Client: Which surface does this minibinder cover on its target, a PadR family transcriptional regulator?

Target: MSKDSPFPGSWQRAMLPMLLLAELSSGQAHGYALSKTLQERGFGPIKGATLYPALAKLEASGFVETRWEEGQGGPGRKVYELSATGQTELNAQRASFEMLVQLVKSAGS

Starting binder: MSERFLRMMKVADQFAEELGDEAVQKELFIIRDAGLGTGDEERAPREMARVMREKAAENPEKAEPLARIFRRGQ

In silico complex, binder last:
């Protein structure tokens, strides 16, 4: 945990799919933008070799959709957006995360 | 995603960290954004290799650690 992250690296890796869905619920984005936004929100630097396979898995599962955005004078770039199925999955994952929070808070009572 | 593409992504991550240059990190990420879903899985690795060679030549004070990292992608 080297740069401004309050979370263990194993938590970041485990939560990355949910974090990506959550960011995409705010609007479509390129992969670089997702990485930058998550880093700015304090989830630490996300390596490209971690980010892009996670996005590919979400796309393969139908949770994100992709399209090409044409470049102006340069190559186009892949844009990710949350699918309807992805929104449903995000809602379920948020509910599960809240249950985990309650479990941790009630431990030892 | 091919093993070569995945290996080059790991190399690019390590290269950008060693160089400590946010603009290079951004450029290597954008190449990945442009390469995914094109059907040409060799395009992004080739472009990342080109950028890394160029930046290594521009930073001779880090030549040995950068060369070591780049060789891992070969």
């Amino acid at each position: 945990m080297s740069k401004d992250s309050p979370f263990p690296g194993s938590w970041q890796r485990a939560m990355l799919p949910m974090l990506l869905l959550a960011e995409l619920s705010s609007g479509q984005a390129h992969g670089y933008a997702l990485s930058k936004t998550l880093q700015e929100r304090g989830f630490g630097p996300i390596k490209g070799a971690t980010l892009y396979p996670a996005l590919a898995k979400l796309e393969a599962s139908g949770f994100v959709e992709t399209r090409w955005e044409e470049g102006q004078g340069g190559p186009g770039r892949k844009v990710y957006e949350l699918s309807a199925t992805g929104q449903t999955e995000l809602n379920a994952q948020r509910a599960s995360f809240e249950m985990l929070v309650q479990l941790v808070k009630s431990a030892g009572s | 995603m091919s093993e070569r593409f995945l290996r080059m992504m790991k190399v690019a991550d390590q290269f950008a960290e060693e160089l400590g240059d946010e603009a290079v990190q951004k450029e290597l990420f954008i190449i990945r954004d442009a390469g995914l879903g094109t059907g040409d899985e060799e395009r992004a690795p080739r472009e990342m290799a080109r950028v890394m060679r160029e930046k290594a030549a521009e930073n001779p004070e880090k030549a040995e650690p950068l060369a070591r990292i780049f060789r891992r992608g070969q």

Consultant: It covers a helical patch that includes the target's Y32, A49 and Y52, along with neighbouring strands bearing W68, R77 and K78. The binder's first helix lies against target A49, while its second runs across both tyrosines to the strands. All structures and binding outcomes here come from computation rather than measurement.

Client: Call the best design so far the template. What does the mutation Q25→E do to the starting binder?

Consultant: It gives a far better predicted binder, which becomes the template. Position 25, in the second helix, has no stable target contact as either glutamine or glutamate, and the backbone of binder F29 loses a hydrogen bond to target Y52. The added negative charge may suit the target's basic residues, but the contacts do not explain the gain.

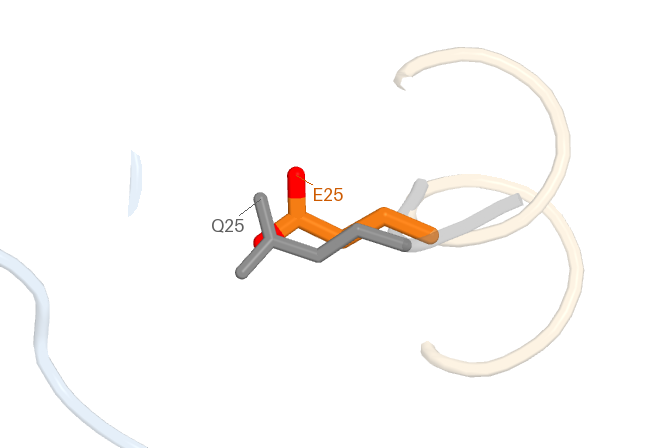
Q25→E, with the old side chain gray and the new one orange; target residues, blue in close-ups, are too distant to appear here. Dashes in these pictures mark polar contacts in a single prediction; some don't hold up in repeat predictions, and the text doesn't count them.

Client: How about G37→A + P45→A?

Consultant: This candidate comes out ahead in the prediction, and both mutations carry forward. In the second helix, G37 only grazes target W68 and K78, whereas alanine rests against W68. Position 45, in the third helix, has no lasting contact either way. Elsewhere, binder E25 gains contact with target Y32, though binder D33 loses some hydrogen bonding. Alanine generally suits helices better than glycine or proline, so a steadier fold may contribute, but neither mutation can be credited alone.

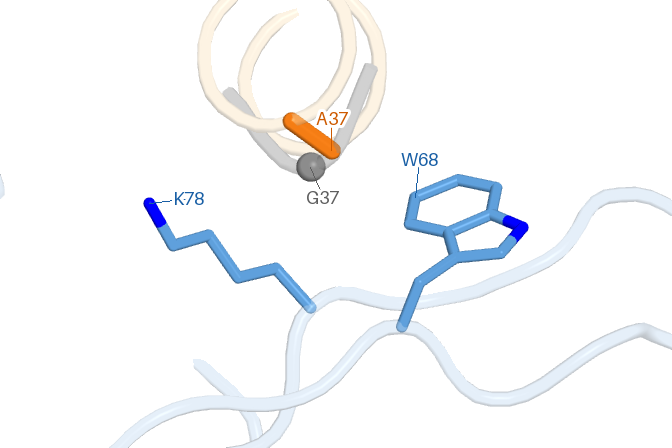
G37→A beside target W68 and K78.

Client: What happens with L6→E + D13→T + I30→S?

Consultant: It falls far behind in the prediction, with no reliable bound arrangement. In the template's first helix, L6 touches target A49, while D13 lies against target K47 and hydrogen-bonds to the backbone of G48 and A49. Binder I30, in the second helix, meets target P75 and R77. Losing hydrophobic surface and a well-placed carboxylate could both hurt.

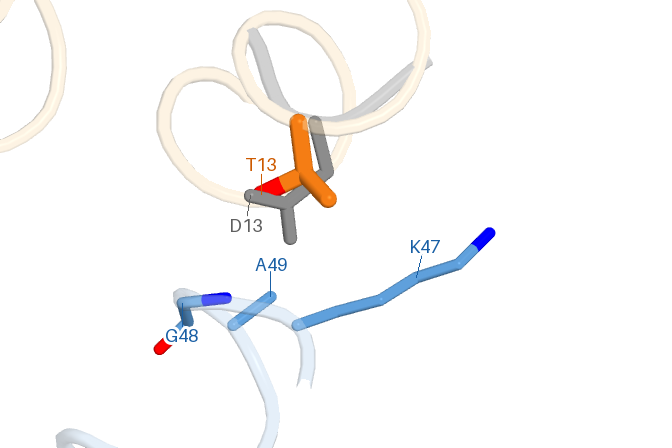
D13→T, laid onto the template's pose, with target K47, G48 and A49.

Client: And E22→P + L36→I?

Consultant: That is a poorer predicted binder, so the template stays. E22 skims target Y32 and K36, and proline skims only Y32. Isoleucine keeps leucine's contact with target Y52 and adds K78, but binder D33 loses its hydrogen bond to the K78 backbone. Either proline's rigidity or isoleucine's branching near the backbone might shift the second helix.

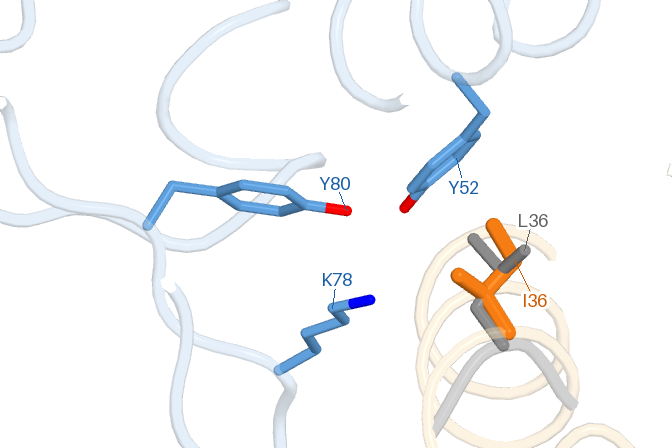
L36→I with target Y52, K78 and Y80.

Client: How does E25→G + I30→V fare?

Consultant: It is a much poorer predicted binder and cannot be placed on the target with confidence. In the template, E25 leans on target Y32 and forms a salt bridge with target K36, neither of which a side chain can supply once it is glycine. Valine also shortens the binder's reach toward target P75 and R77. Either loss could matter.

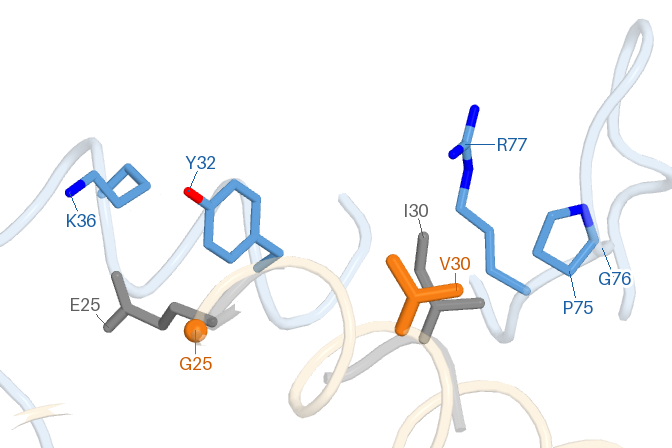
E25→G and I30→V with target Y32, K36, P75 and R77.

Client: What about E22→D + K26→Y + F70→L?

Consultant: The prediction puts this candidate ahead, making it the new template. Binder K26 touches target Y32 but holds its positive charge near target R77. Tyrosine keeps the contact without that repulsion, a plausible source of the gain. D22 brushes target Y32 much as E22 does, and position 70, in the fourth helix, has no stable contact before or after. The individual contributions remain unresolved.

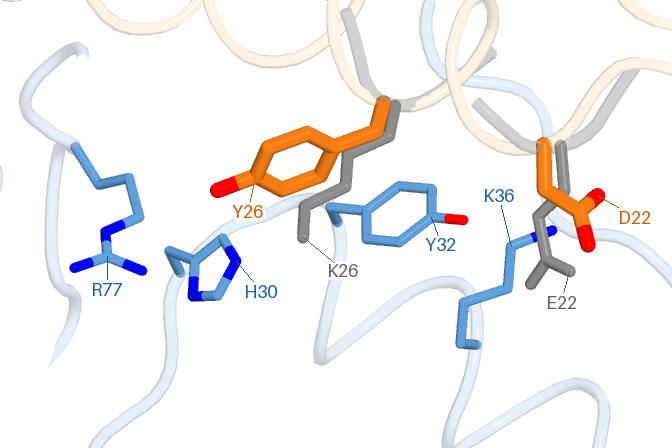
K26→Y and E22→D with target H30, Y32, K36 and R77.

Client: What comes of M9→H + Y26→I?

Consultant: A far poorer predicted binder. Histidine, in the first helix, still meets target A49 and Y52, and isoleucine still meets target Y32. Nearby contacts rearrange, however: binder F29 leaves target G31, and binder D33 loses its bond to the target's K78 backbone. Histidine may be too polar or rigid to replace methionine, or the ring at 26 may be missed.

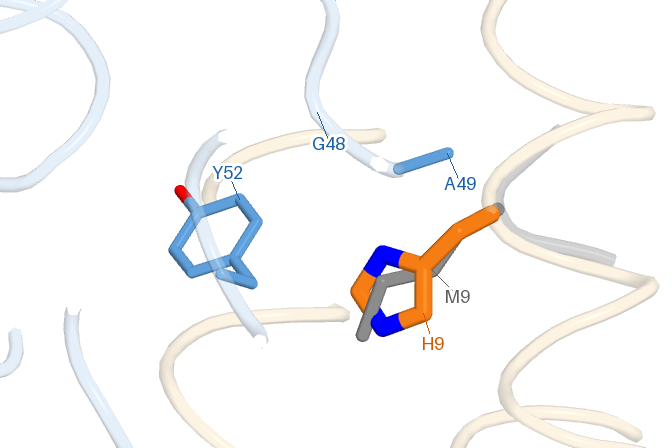
M9→H beside target G48, A49 and Y52.

Client: And L36→Y?

Consultant: It comes out far behind in the prediction, and no convincing complex forms. The template's leucine sits against target Y52. A longer, rigid ring with a hydroxyl probably fits that space badly.

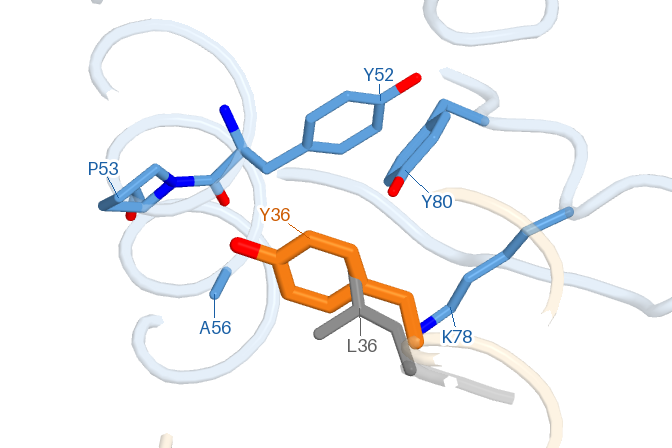
L36→Y among target Y52, P53, A56, K78 and Y80.

Client: How does M9→F + D33→F compare?

Consultant: This is a much poorer predicted binder, with no dependable placement. Binder D33 hydrogen-bonds to target Y52 and the K78 backbone while lying against R77 and K78. A phenyl ring cannot make those bonds. The other ring may crowd target A49 and Y52, where flexible M9 fits, so the blame cannot be assigned to one position.

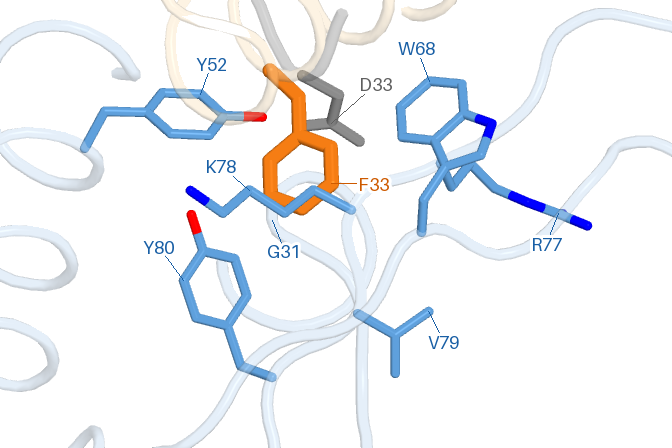
D33→F, laid onto the template's pose, with target residues including Y52, R77 and K78.

Client: What about M9→W + D22→F?

Consultant: The prediction leaves it far behind, without a trustworthy binding position. Tryptophan puts a bulky ring system where methionine meets target A49 and Y52, and phenylalanine replaces an aspartate that only grazes target Y32. Crowding at 9 is plausible, although the lost negative charge at 22 could also count.

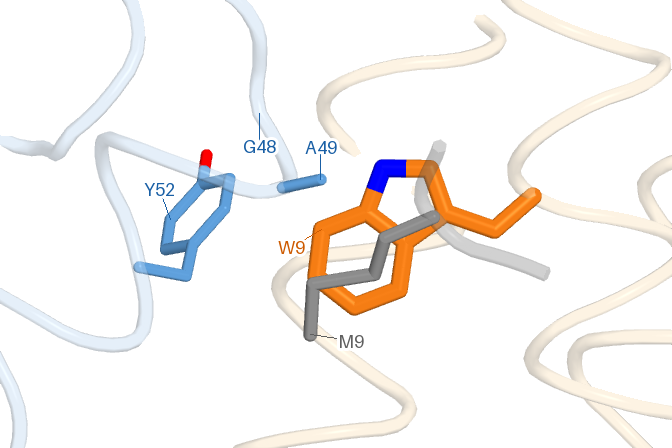
M9→W with target G48, A49 and Y52.

Client: And the mutation L36→F?

Consultant: It makes a far poorer predicted binder. Phenylalanine retains target Y52 and reaches A56, but binder M1 and M9 both lose touch with Y52, and binder D33 loses its bond to the target's K78 backbone. The ring seems to gain its contact by displacing its neighbours. Together with isoleucine and tyrosine, it suggests that this site needs leucine's particular shape.

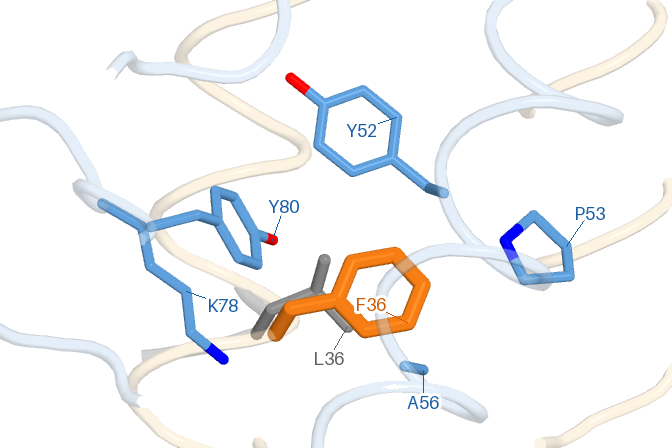
L36→F among target Y52, P53, A56, K78 and Y80.

Client: What does F29→D do?

Consultant: That candidate lands far behind in the prediction. F29, in the second helix, nestles among target G31, Y32, S35, G48 and Y52. Aspartate keeps Y32, hydrogen-bonds to Y52 and forms a salt bridge with target R77, but gives up the rest. Binder Y26 and D33 also gain polar links to R77, while D33 loses its bond to Y52. These new interactions apparently cannot replace the ring's packing.

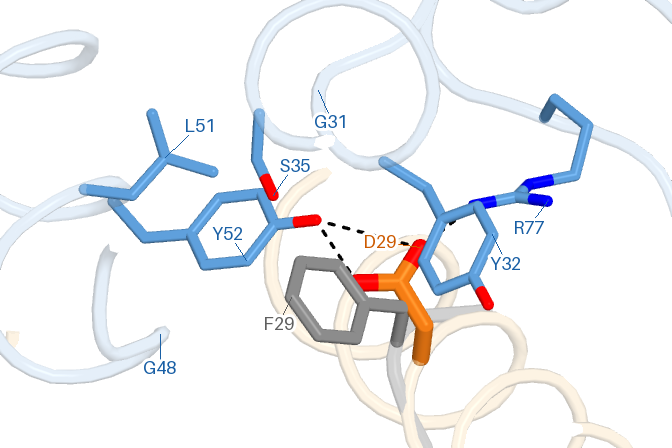
F29→D with target residues including Y32, S35, Y52 and R77.

Client: How about R32→N?

Consultant: It comes out about level in the prediction, and the template is kept. Asparagine lies against target Y52 just as arginine does, so this second-helix position does not appear to need a positive charge.

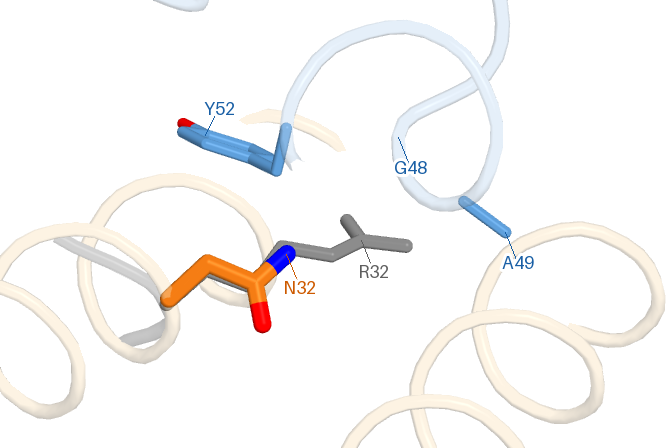
R32→N near target G48, A49 and Y52.

Client: And R32→L?

Consultant: Leucine gives a much poorer predicted binder. It no longer holds target Y52, binder K10 loses target A49, and binder F29 loses target G31 and S35. Since asparagine is tolerated, lost charge or length is an unlikely explanation. The site may prefer a polar side chain.

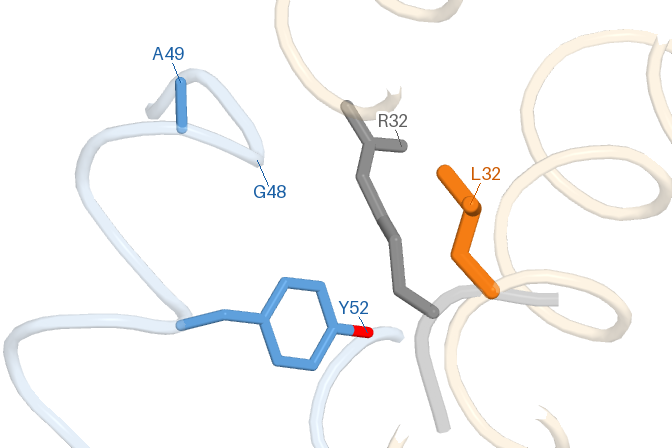
R32→L near target G48, A49 and Y52.

Client: What happens with A34→F?

Consultant: The prediction is essentially unchanged, so alanine stays. Both side chains touch target W68 from the second helix. The ring reaches no new partner, which may be why its extra bulk brings no benefit.

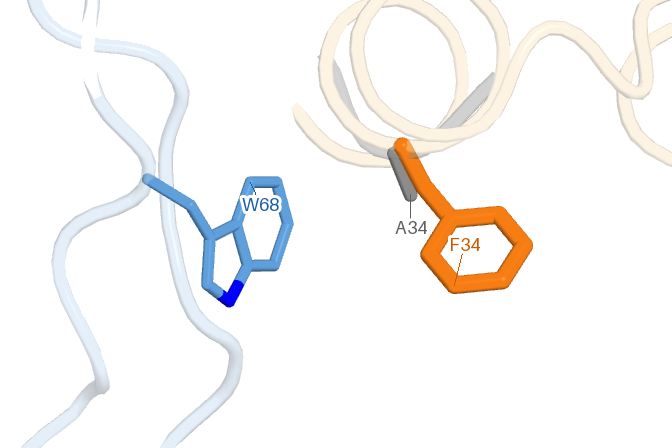
A34→F beside target W68.

Client: How does F29→H fare?

Consultant: It comes out behind in the prediction. Histidine stays against target Y32 and Y52 and hydrogen-bonds to Y52, but lets go of G31, S35 and G48. Binder D33 loses its own bond to Y52, while binder Y26 gains one to target R77. The setback is milder than with aspartate, suggesting that a smaller, polar ring does part of phenylalanine's job.

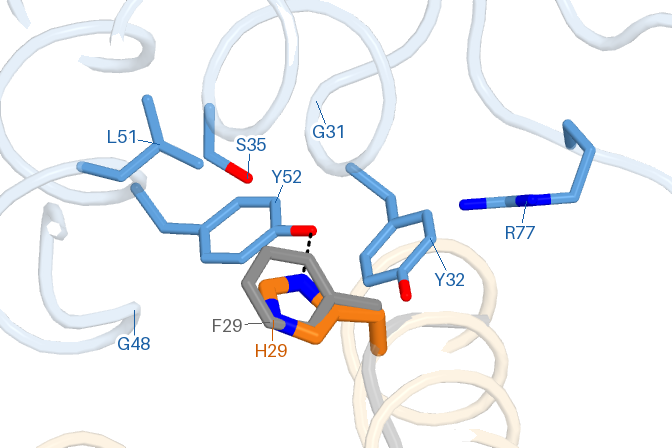
F29→H with target residues including G31, Y32, S35, G48 and Y52.

Client: Which design is best overall?

Consultant: The template carrying E22→D + Q25→E + K26→Y + G37→A + P45→A + F70→L. It is a far better predicted binder than the start, and its interface is modelled with confidence.

Final binder: MSERFLRMMKVADQFAEELGDDAVEYELFIIRDAGLATGDEERAAREMARVMREKAAENPEKAEPLARILRRGQ

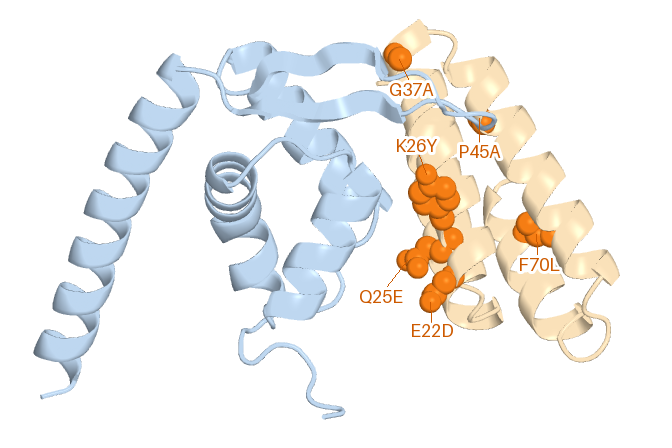
The final complex, with the target pale blue, the binder pale orange and side chains that differ from the start as orange spheres.

Client: So what does this target want from a binder?

Consultant: The predictions favor a close fit around target Y52, with the clearest support for binder F29 between the target's tyrosines and binder L36 alongside. They also favor keeping flexible M9, hydrophobic I30, and the aspartates at 13 and 33 that bond to the target's backbone, though that evidence comes from combined mutations.

Near target K36 and R77, they favor glutamate at binder position 25 and, less certainly, tyrosine over lysine at 26. Alanines at 37 and 45 help as a pair. Binder position 32 accepts arginine or asparagine, and 34 accepts alanine or phenylalanine. The changes to avoid are a smaller polar residue at 29, leucine at 32 and an aromatic ring at 36, and probably at 9 too.